Biochemist: The target is a LysR family transcriptional regulator from Enterobacteriaceae, possibly just one domain of it: MSAQDRQTLSLPSLRNLQAFIAVANALSIHQAAEQLNVTPSAVSHQIASLESWMGKKLFIRSGKGVQLTPTGEKYLREVSAAMSAIGRATDQIVKEKDNAVLRVHSSPTFGSSCL

The starting binder is an antibody Fv: VH: QVQLQQPGAELVKPGASVKLSCKASGYIDRFKLMHWVKQRPGRGLEWIGRIFPLNDNTKYNEKFKSKATLTVDKPSSTAYMQLSSLTSEDSAVYYCARTLVIPAVGMDYWGQGTTLTVSS VL: QAVVTQESALTTSPGETVTLTCRSSTGAITDGHHVNWVQEKPDHLFTGLIGGTSDRFPGVPARFSGSLIGDKAALTITGAQTEDEAIYFCALNYKNVYVFGGGTKLTVL

Modelled complex:
Amino acid sequence: MSAQDRQTLSLPSLRNLQAFIAVANALSIHQAAEQLNVTPSAVSHQIASLESWMGKKLFIRSGKGVQLTPTGEKYLREVSAAMSAIGRATDQIVKEKDNAVLRVHSSPTFGSSCL
Amino acid sequence: QVQLQQPGAELVKPGASVKLSCKASGYIDRFKLMHWVKQRPGRGLEWIGRIFPLNDNTKYNEKFKSKATLTVDKPSSTAYMQLSSLTSEDSAVYYCARTLVIPAVGMDYWGQGTTLTVSS
Amino acid sequence: QAVVTQESALTTSPGETVTLTCRSSTGAITDGHHVNWVQEKPDHLFTGLIGGTSDRFPGVPARFSGSLIGDKAALTITGAQTEDEAIYFCALNYKNVYVFGGGTKLTVL
């Protein structure tokens, strides 16, 4: 993958973004892990992987929990908006009736009884 | 502005089940917890449980674990709570509430509640 | 099992400062409890005021502030107004499980 391709097409993994949002919502690695149905070490790894990939800290960690950095707050707003848009689009498509019946022209009967 | 729409009242018989609805305006945010709360006169508020719409993960107050079942239908933007084996102890007002993250974590937006009456 | 205790009733006057408290049977309340304050007005109208101990939700008037005072959580209304007459609940988060206090009826005369 060339440097130009990384620069223009690079995106974080969906799994790491979901972990980021869950941790930001709970302000707790442990609570986010419970919500995501994964281990706390898996969530920690997903956050560390995202931060390493970006070269930025999104959280400040202490013995009493986590807090967003200013960069993390900015990123959360943008990522949350994007994920919401994807969710709305998905829900709209799933909500549409899968009406596969097309209006089919039958030969003379359709033409003569067409109302 | 988020709104959570709940039916005003439900009348049911003892022993039946009921499914209470909570419709979010627009869509259900997959990353916002949806909470359910019971209010009886003189008994204050009791937290029943919450659901995480991303993966349907639930957490219940142990008192309600055999009574309540939480679900979400994302396409219809509706959260549900089913209450089973109804008794007069289940007569109450039931609220849904959604978690807000920025600037604060907590139950910011509440539905107006459904008054459930369990009567013979 | 945790029991969360609040004053049953308080009376104040317009313009005065009033502080409502919230206490846990299990010990001191900390930031890890993610204290919420919720207002109930007539006809079951619930509105969140404070989350994360001290953070006001959008649109909540600046006269409402949340804090920890000693072992308790506190909601302070600086310059109470007649429309602040309501029931106020605190809620504590114990490992993704919320426990509500009994509520404080605030009368503003």

Where do they meet?

Structural biologist: On a mostly helical surface. CDR-H1 reaches target Q18, N25 and the stretch from M83 to D91, CDR-H2 covers E34 and Q35, CDR-H3 lies by L27 and L76, and CDR-L3 meets Q31. Numbering is sequential along each chain, and antibody residues carry VH or VL. All structures here are models, so every binding effect is a prediction, not a measurement.

Biochemist: What do VH L33I and F52L do?

Structural biologist: They are predicted to be strongly damaging. Both original residues rest against target Q35, and the variant has no reliable pose. Its side chains are still hydrophobic, so shape may matter here.

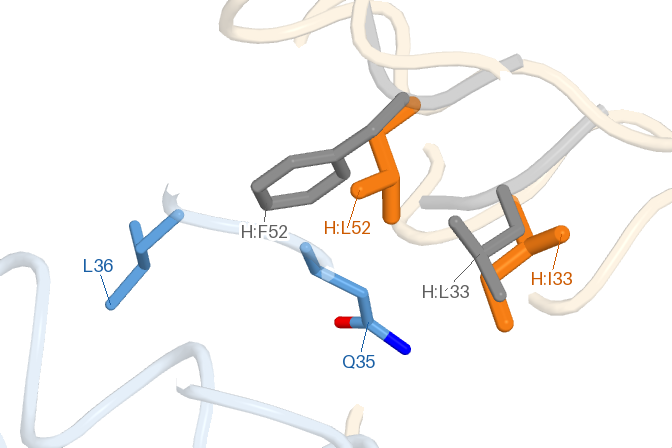
VH L33I and F52L overlaid on the earlier pose near target Q35 and L36, with old side chains gray, new ones orange and target residues blue. These views use one predicted model apiece and draw its polar contacts as dashes; the text goes by what most predictions agree on, which may be fewer bonds.

Biochemist: And VH L100P with A104K?

Structural biologist: That pair is predicted to be advantageous and becomes the current lead. Position 100 has no stable contact before or after, and the new lysine only grazes target N25. Elsewhere, VH R50 gains a salt bridge to target E34 and VH P103 meets L76, while VH Y27 loses its hydrogen bond to S84. Proline may help by stiffening CDR-H3, but neither mutation is tested alone.

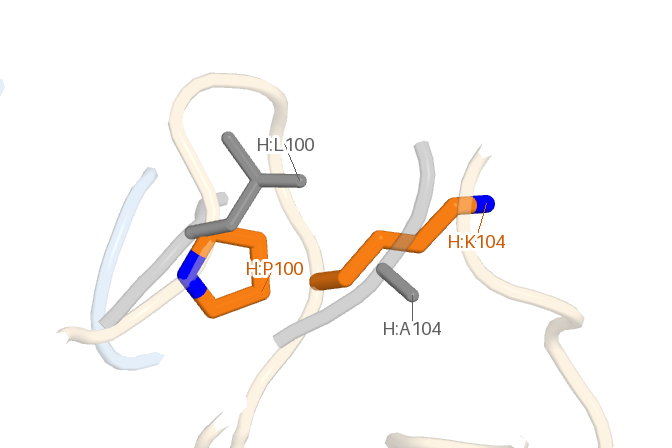
VH L100P and A104K, with no target residue close enough to draw.

Biochemist: What about VH F31H and L33Y?

Structural biologist: The prediction is severely damaging, with no dependable pose. VH F31 nestles against target Q18, I21 and M83, a largely greasy patch that probably suits polar histidine less well. Tyrosine may also crowd Q35.

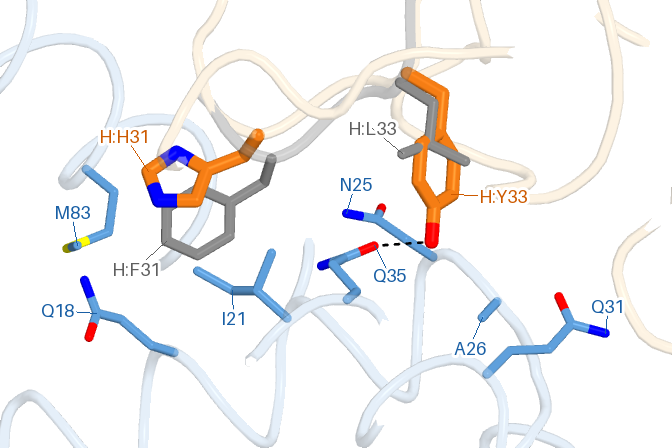
VH F31H and L33Y near target Q18, I21, Q35 and M83.

Biochemist: VH Y27R with K32N?

Structural biologist: Also predicted to be very damaging. In the current lead, VH Y27 lies along target S84, G87 and R88, and VH K32 hydrogen-bonds to N25. The variant cannot be placed with confidence; an arginine beside R88 could be repelled.

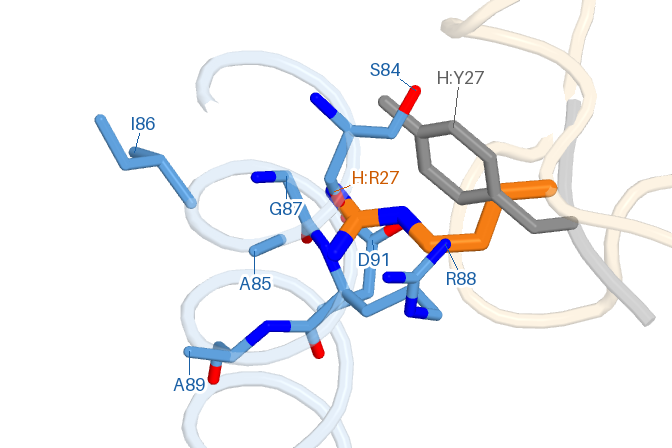
VH Y27R overlaid on the earlier pose by target S84, G87 and R88.

Biochemist: How do VH Y27F and R30K fare?

Structural biologist: Though conservative, they are predicted to be highly damaging, leaving the pose uncertain. The ring loses its hydroxyl, and lysine may not reproduce the salt bridge from VH R30 to target D91, being shorter and lacking arginine's forked tip.

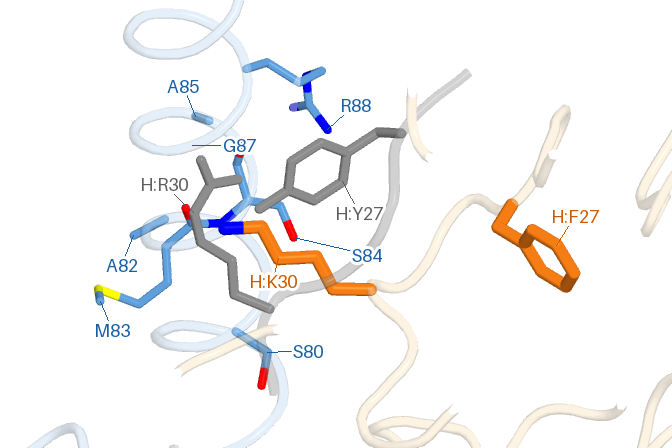
VH Y27F and R30K overlaid on the earlier pose near target S84, G87 and R88.

Biochemist: And VH L54I plus V105I?

Structural biologist: Strongly damaging, by prediction. VH L54 touches target Q18 and VH V105 touches A26. Altered branching or an extra carbon might spoil the fit, but with no trustworthy pose, the contacts cannot explain so large an effect.

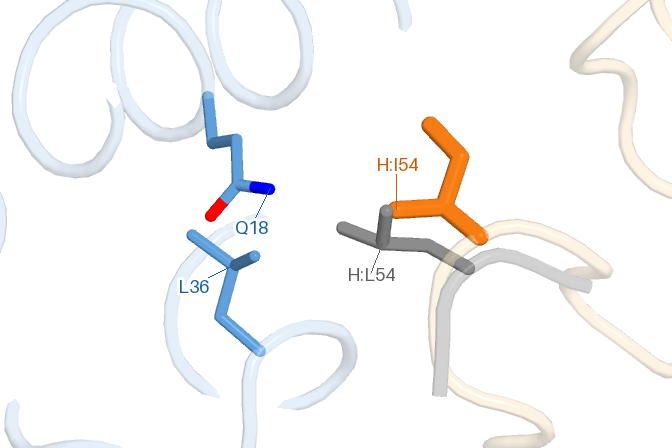
VH L54I overlaid on the earlier pose near target Q18 and L36.

Biochemist: What happens with VH P103G and G106H?

Structural biologist: They are predicted to be severely damaging, and no clear pose emerges. Glycine removes the proline ring that sits against target L68 and L76, and probably loosens the loop. VH G106 has no lasting contact, though histidine could change the loop's shape.

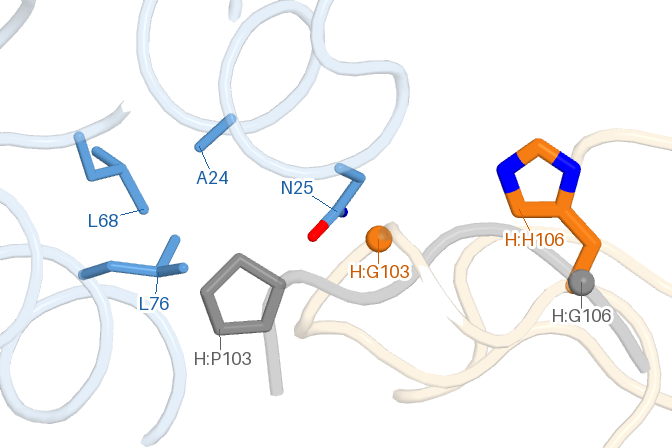
VH P103G and G106H overlaid on the earlier pose near target L68 and L76.

Biochemist: And VH P103Y with N55D?

Structural biologist: Again the variant is predicted to be very damaging, without a reliable pose. Tyrosine gives up proline's rigidity and may be too bulky by those leucines. VH N55 hydrogen-bonds to the backbone of target Q35, and aspartate lacks its donor group.

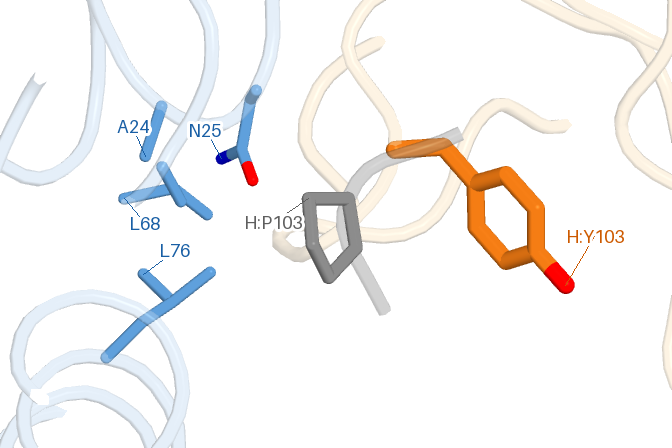
VH P103Y overlaid on the earlier pose near target L68 and L76.

Biochemist: What of VH K32Q and I102N?

Structural biologist: These are predicted to be advantageous, and both join the current lead. Position 32 gives up its hydrogen bond to target N25, while position 102, which had no stable contact in the previous lead, forms one to N25 through its backbone. VL N93 gains a hydrogen bond to target Q31, and VH R50 loses its salt bridge. CDR-H3 may simply sit better, though the credit cannot be divided.

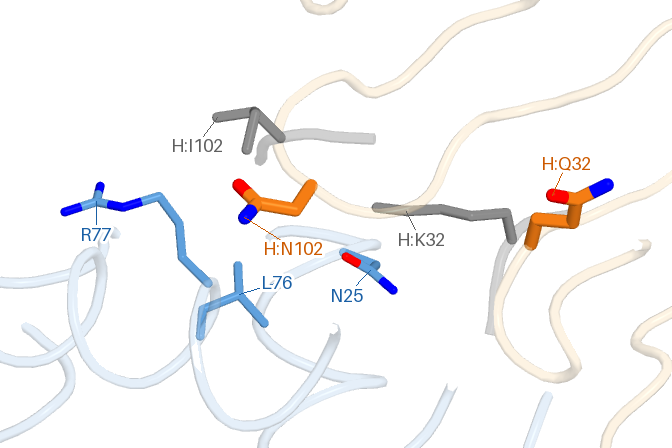
VH I102N and K32Q near target N25, L76 and R77.

Biochemist: VH D29G and N55L?

Structural biologist: The predicted effect is highly damaging, with the pose in doubt. VH D29 only brushes target S84, though glycine could slacken CDR-H1. Leucine at 55, like aspartate, has no side-chain donor for the Q35 backbone, a plausible shared cause.

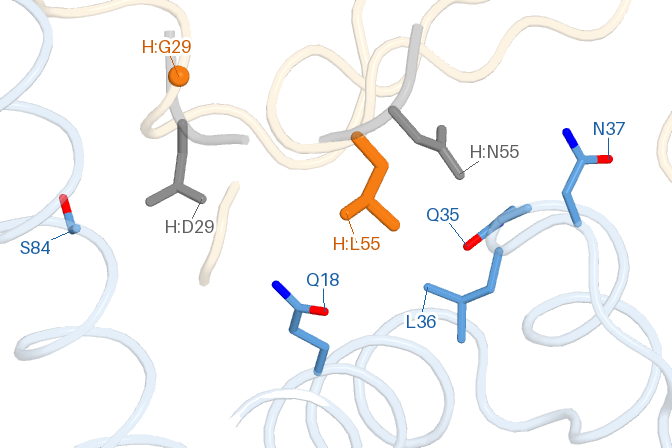
VH N55L and D29G overlaid on the earlier pose near target Q35 and S84.

Biochemist: How about VH M107R with VL T53M?

Structural biologist: This variant is predicted to be advantageous and takes over as the current lead. Neither position holds a target contact, before or after, so any effect seems indirect. VH N102 gains a hydrogen bond to the backbone of target A24. VH N57 trades its backbone bonds to target E34 and Q35 for packing on Q35 and a hydrogen bond to N37, and VH L54 leaves Q18.

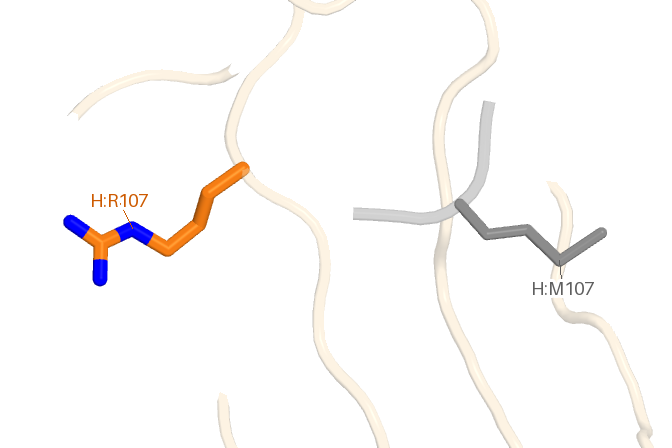
VH M107R, with the old binder overlaid on the new pose and no target residue close enough to draw.

Biochemist: And VH F31P with VL Y94I?

Structural biologist: Severely damaging is the prediction, with no convincing pose. VL Y94 merely skims target Q31, so position 31 of VH is the likelier cause. Proline removes the aromatic ring from target I21 and M83 and may distort the backbone that bonds to N25.

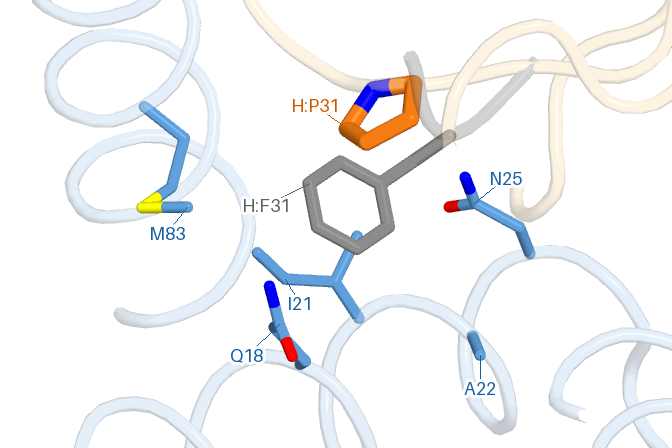
VH F31P overlaid on the earlier pose near target Q18, I21, N25 and M83.

Biochemist: What do VH N57Y and N102D do?

Structural biologist: They are predicted to be strongly damaging, and the model finds no firm placement. Tyrosine may not fit where VH N57 meets target Q35 and N37. Aspartate would put a charge against N25 and L27, and its side chain cannot donate to the A24 backbone.

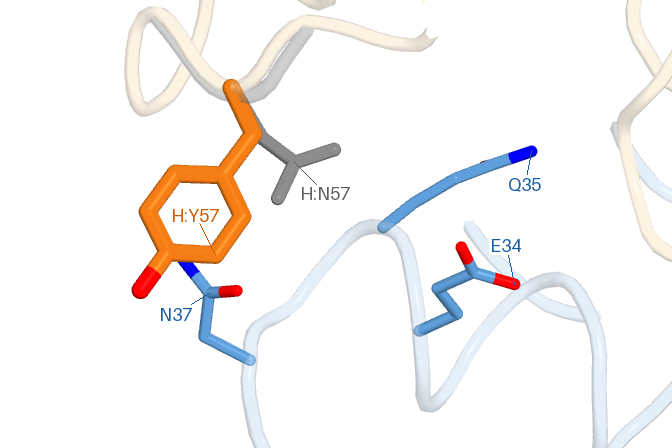
VH N57Y overlaid on the earlier pose near target E34, Q35 and N37.

Biochemist: VH Y27E together with L33H?

Structural biologist: That is predicted to be damaging, though less drastically. Glutamate hydrogen-bonds to target S84 and forms a salt bridge with R88, but tyrosine's packing along the helix is gone. Histidine still rests on Q35, while VH F52 loses target L36. The new polar bonds apparently fail to repay the lost packing.

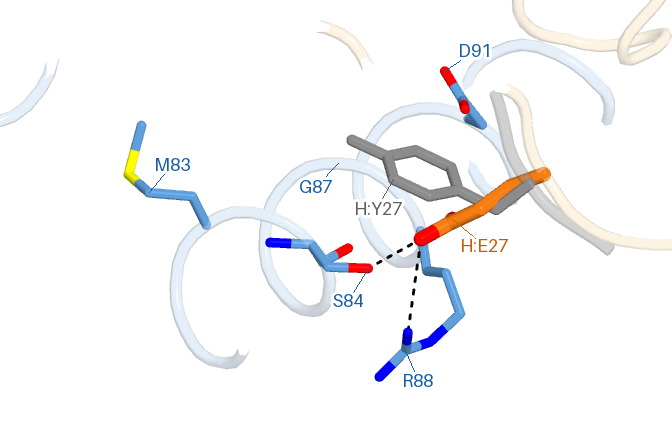
VH Y27E near target S84, G87 and R88.

Biochemist: And VH R30Q with N102H?

Structural biologist: The pair is predicted to be very damaging. Glutamine loses the salt bridge and hardly reaches target D91. Histidine lies against target L68 and L76 instead of A24, N25 and L27. The antibody shifts, and VH F31 comes off Q18 and I21, suggesting that one or both original residues anchor the pose.

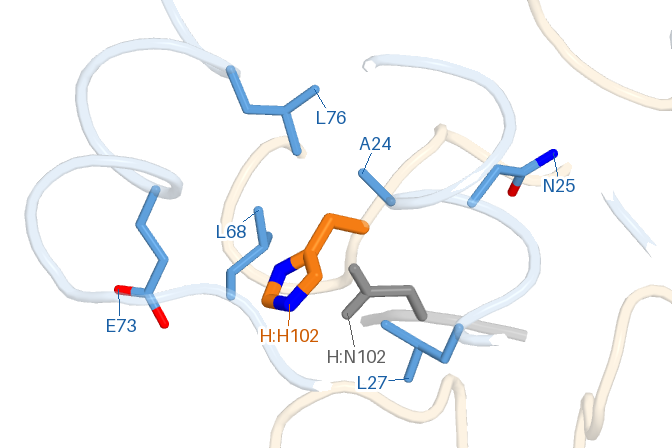
VH N102H near target A24, N25, L68 and L76.

Biochemist: What about VH N102S and VL H34N?

Structural biologist: They are predicted to be damaging. Serine, perhaps too short, only grazes target A24 and L76. VL H34 leans on target L27 and hydrogen-bonds to its backbone, and asparagine keeps neither contact. The pose moves, and VH F31 loses its bond to N25.

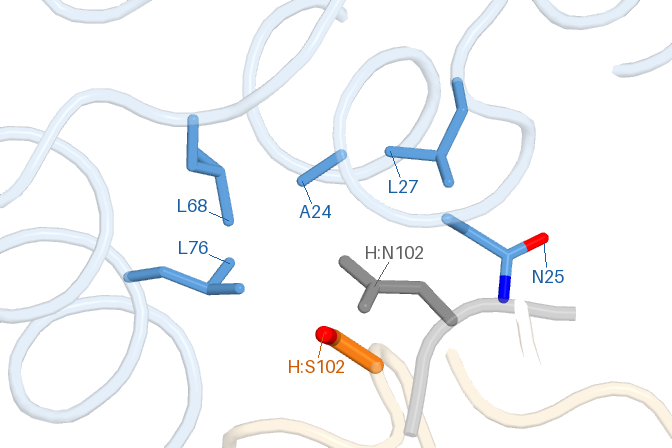
VH N102S near target A24, N25, L27 and L76.

Biochemist: Which design comes out best?

Structural biologist: The current lead, carrying VH K32Q, L100P, I102N, A104K and M107R with VL T53M: VH: QVQLQQPGAELVKPGASVKLSCKASGYIDRFQLMHWVKQRPGRGLEWIGRIFPLNDNTKYNEKFKSKATLTVDKPSSTAYMQLSSLTSEDSAVYYCARTPVNPKVGRDYWGQGTTLTVSS VL: QAVVTQESALTTSPGETVTLTCRSSTGAITDGHHVNWVQEKPDHLFTGLIGGMSDRFPGVPARFSGSLIGDKAALTITGAQTEDEAIYFCALNYKNVYVFGGGTKLTVL

It is predicted to be strongly advantageous over the start, with a confidently modeled interface in which VH K104 now forms a salt bridge with target E73.

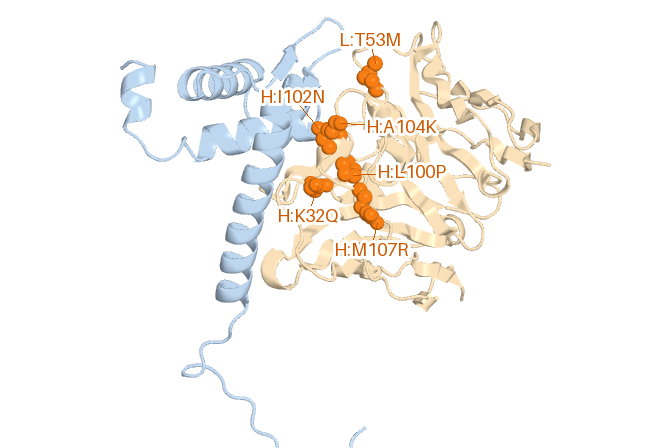
The final complex, with the target pale blue, the binder pale orange and side chains differing from the start as orange spheres.

Biochemist: So what does this target want?

Structural biologist: The predictions favor aromatic packing and well-placed polar partners. That means VH F31 on target I21 and M83, VH Y27 along S84 to R88, and VH L33 and F52 against Q35. Asparagines at VH 55, 57 and 102 supply hydrogen bonds to target Q35, N37 and A24. VH R30, K59 and K104 answer the acidic D91, E34 and E73, while VL H34 holds L27 and VL N93 and N96 engage Q31.

They favor keeping VH P103 and avoiding changes in size, branching or charge at the established contacts, since even conservative swaps there fare badly. The predicted gains all come from pairs that alter CDR-H3 positions with no stable contact at the time. Because every mutation comes with a partner, each single-residue preference remains an inference.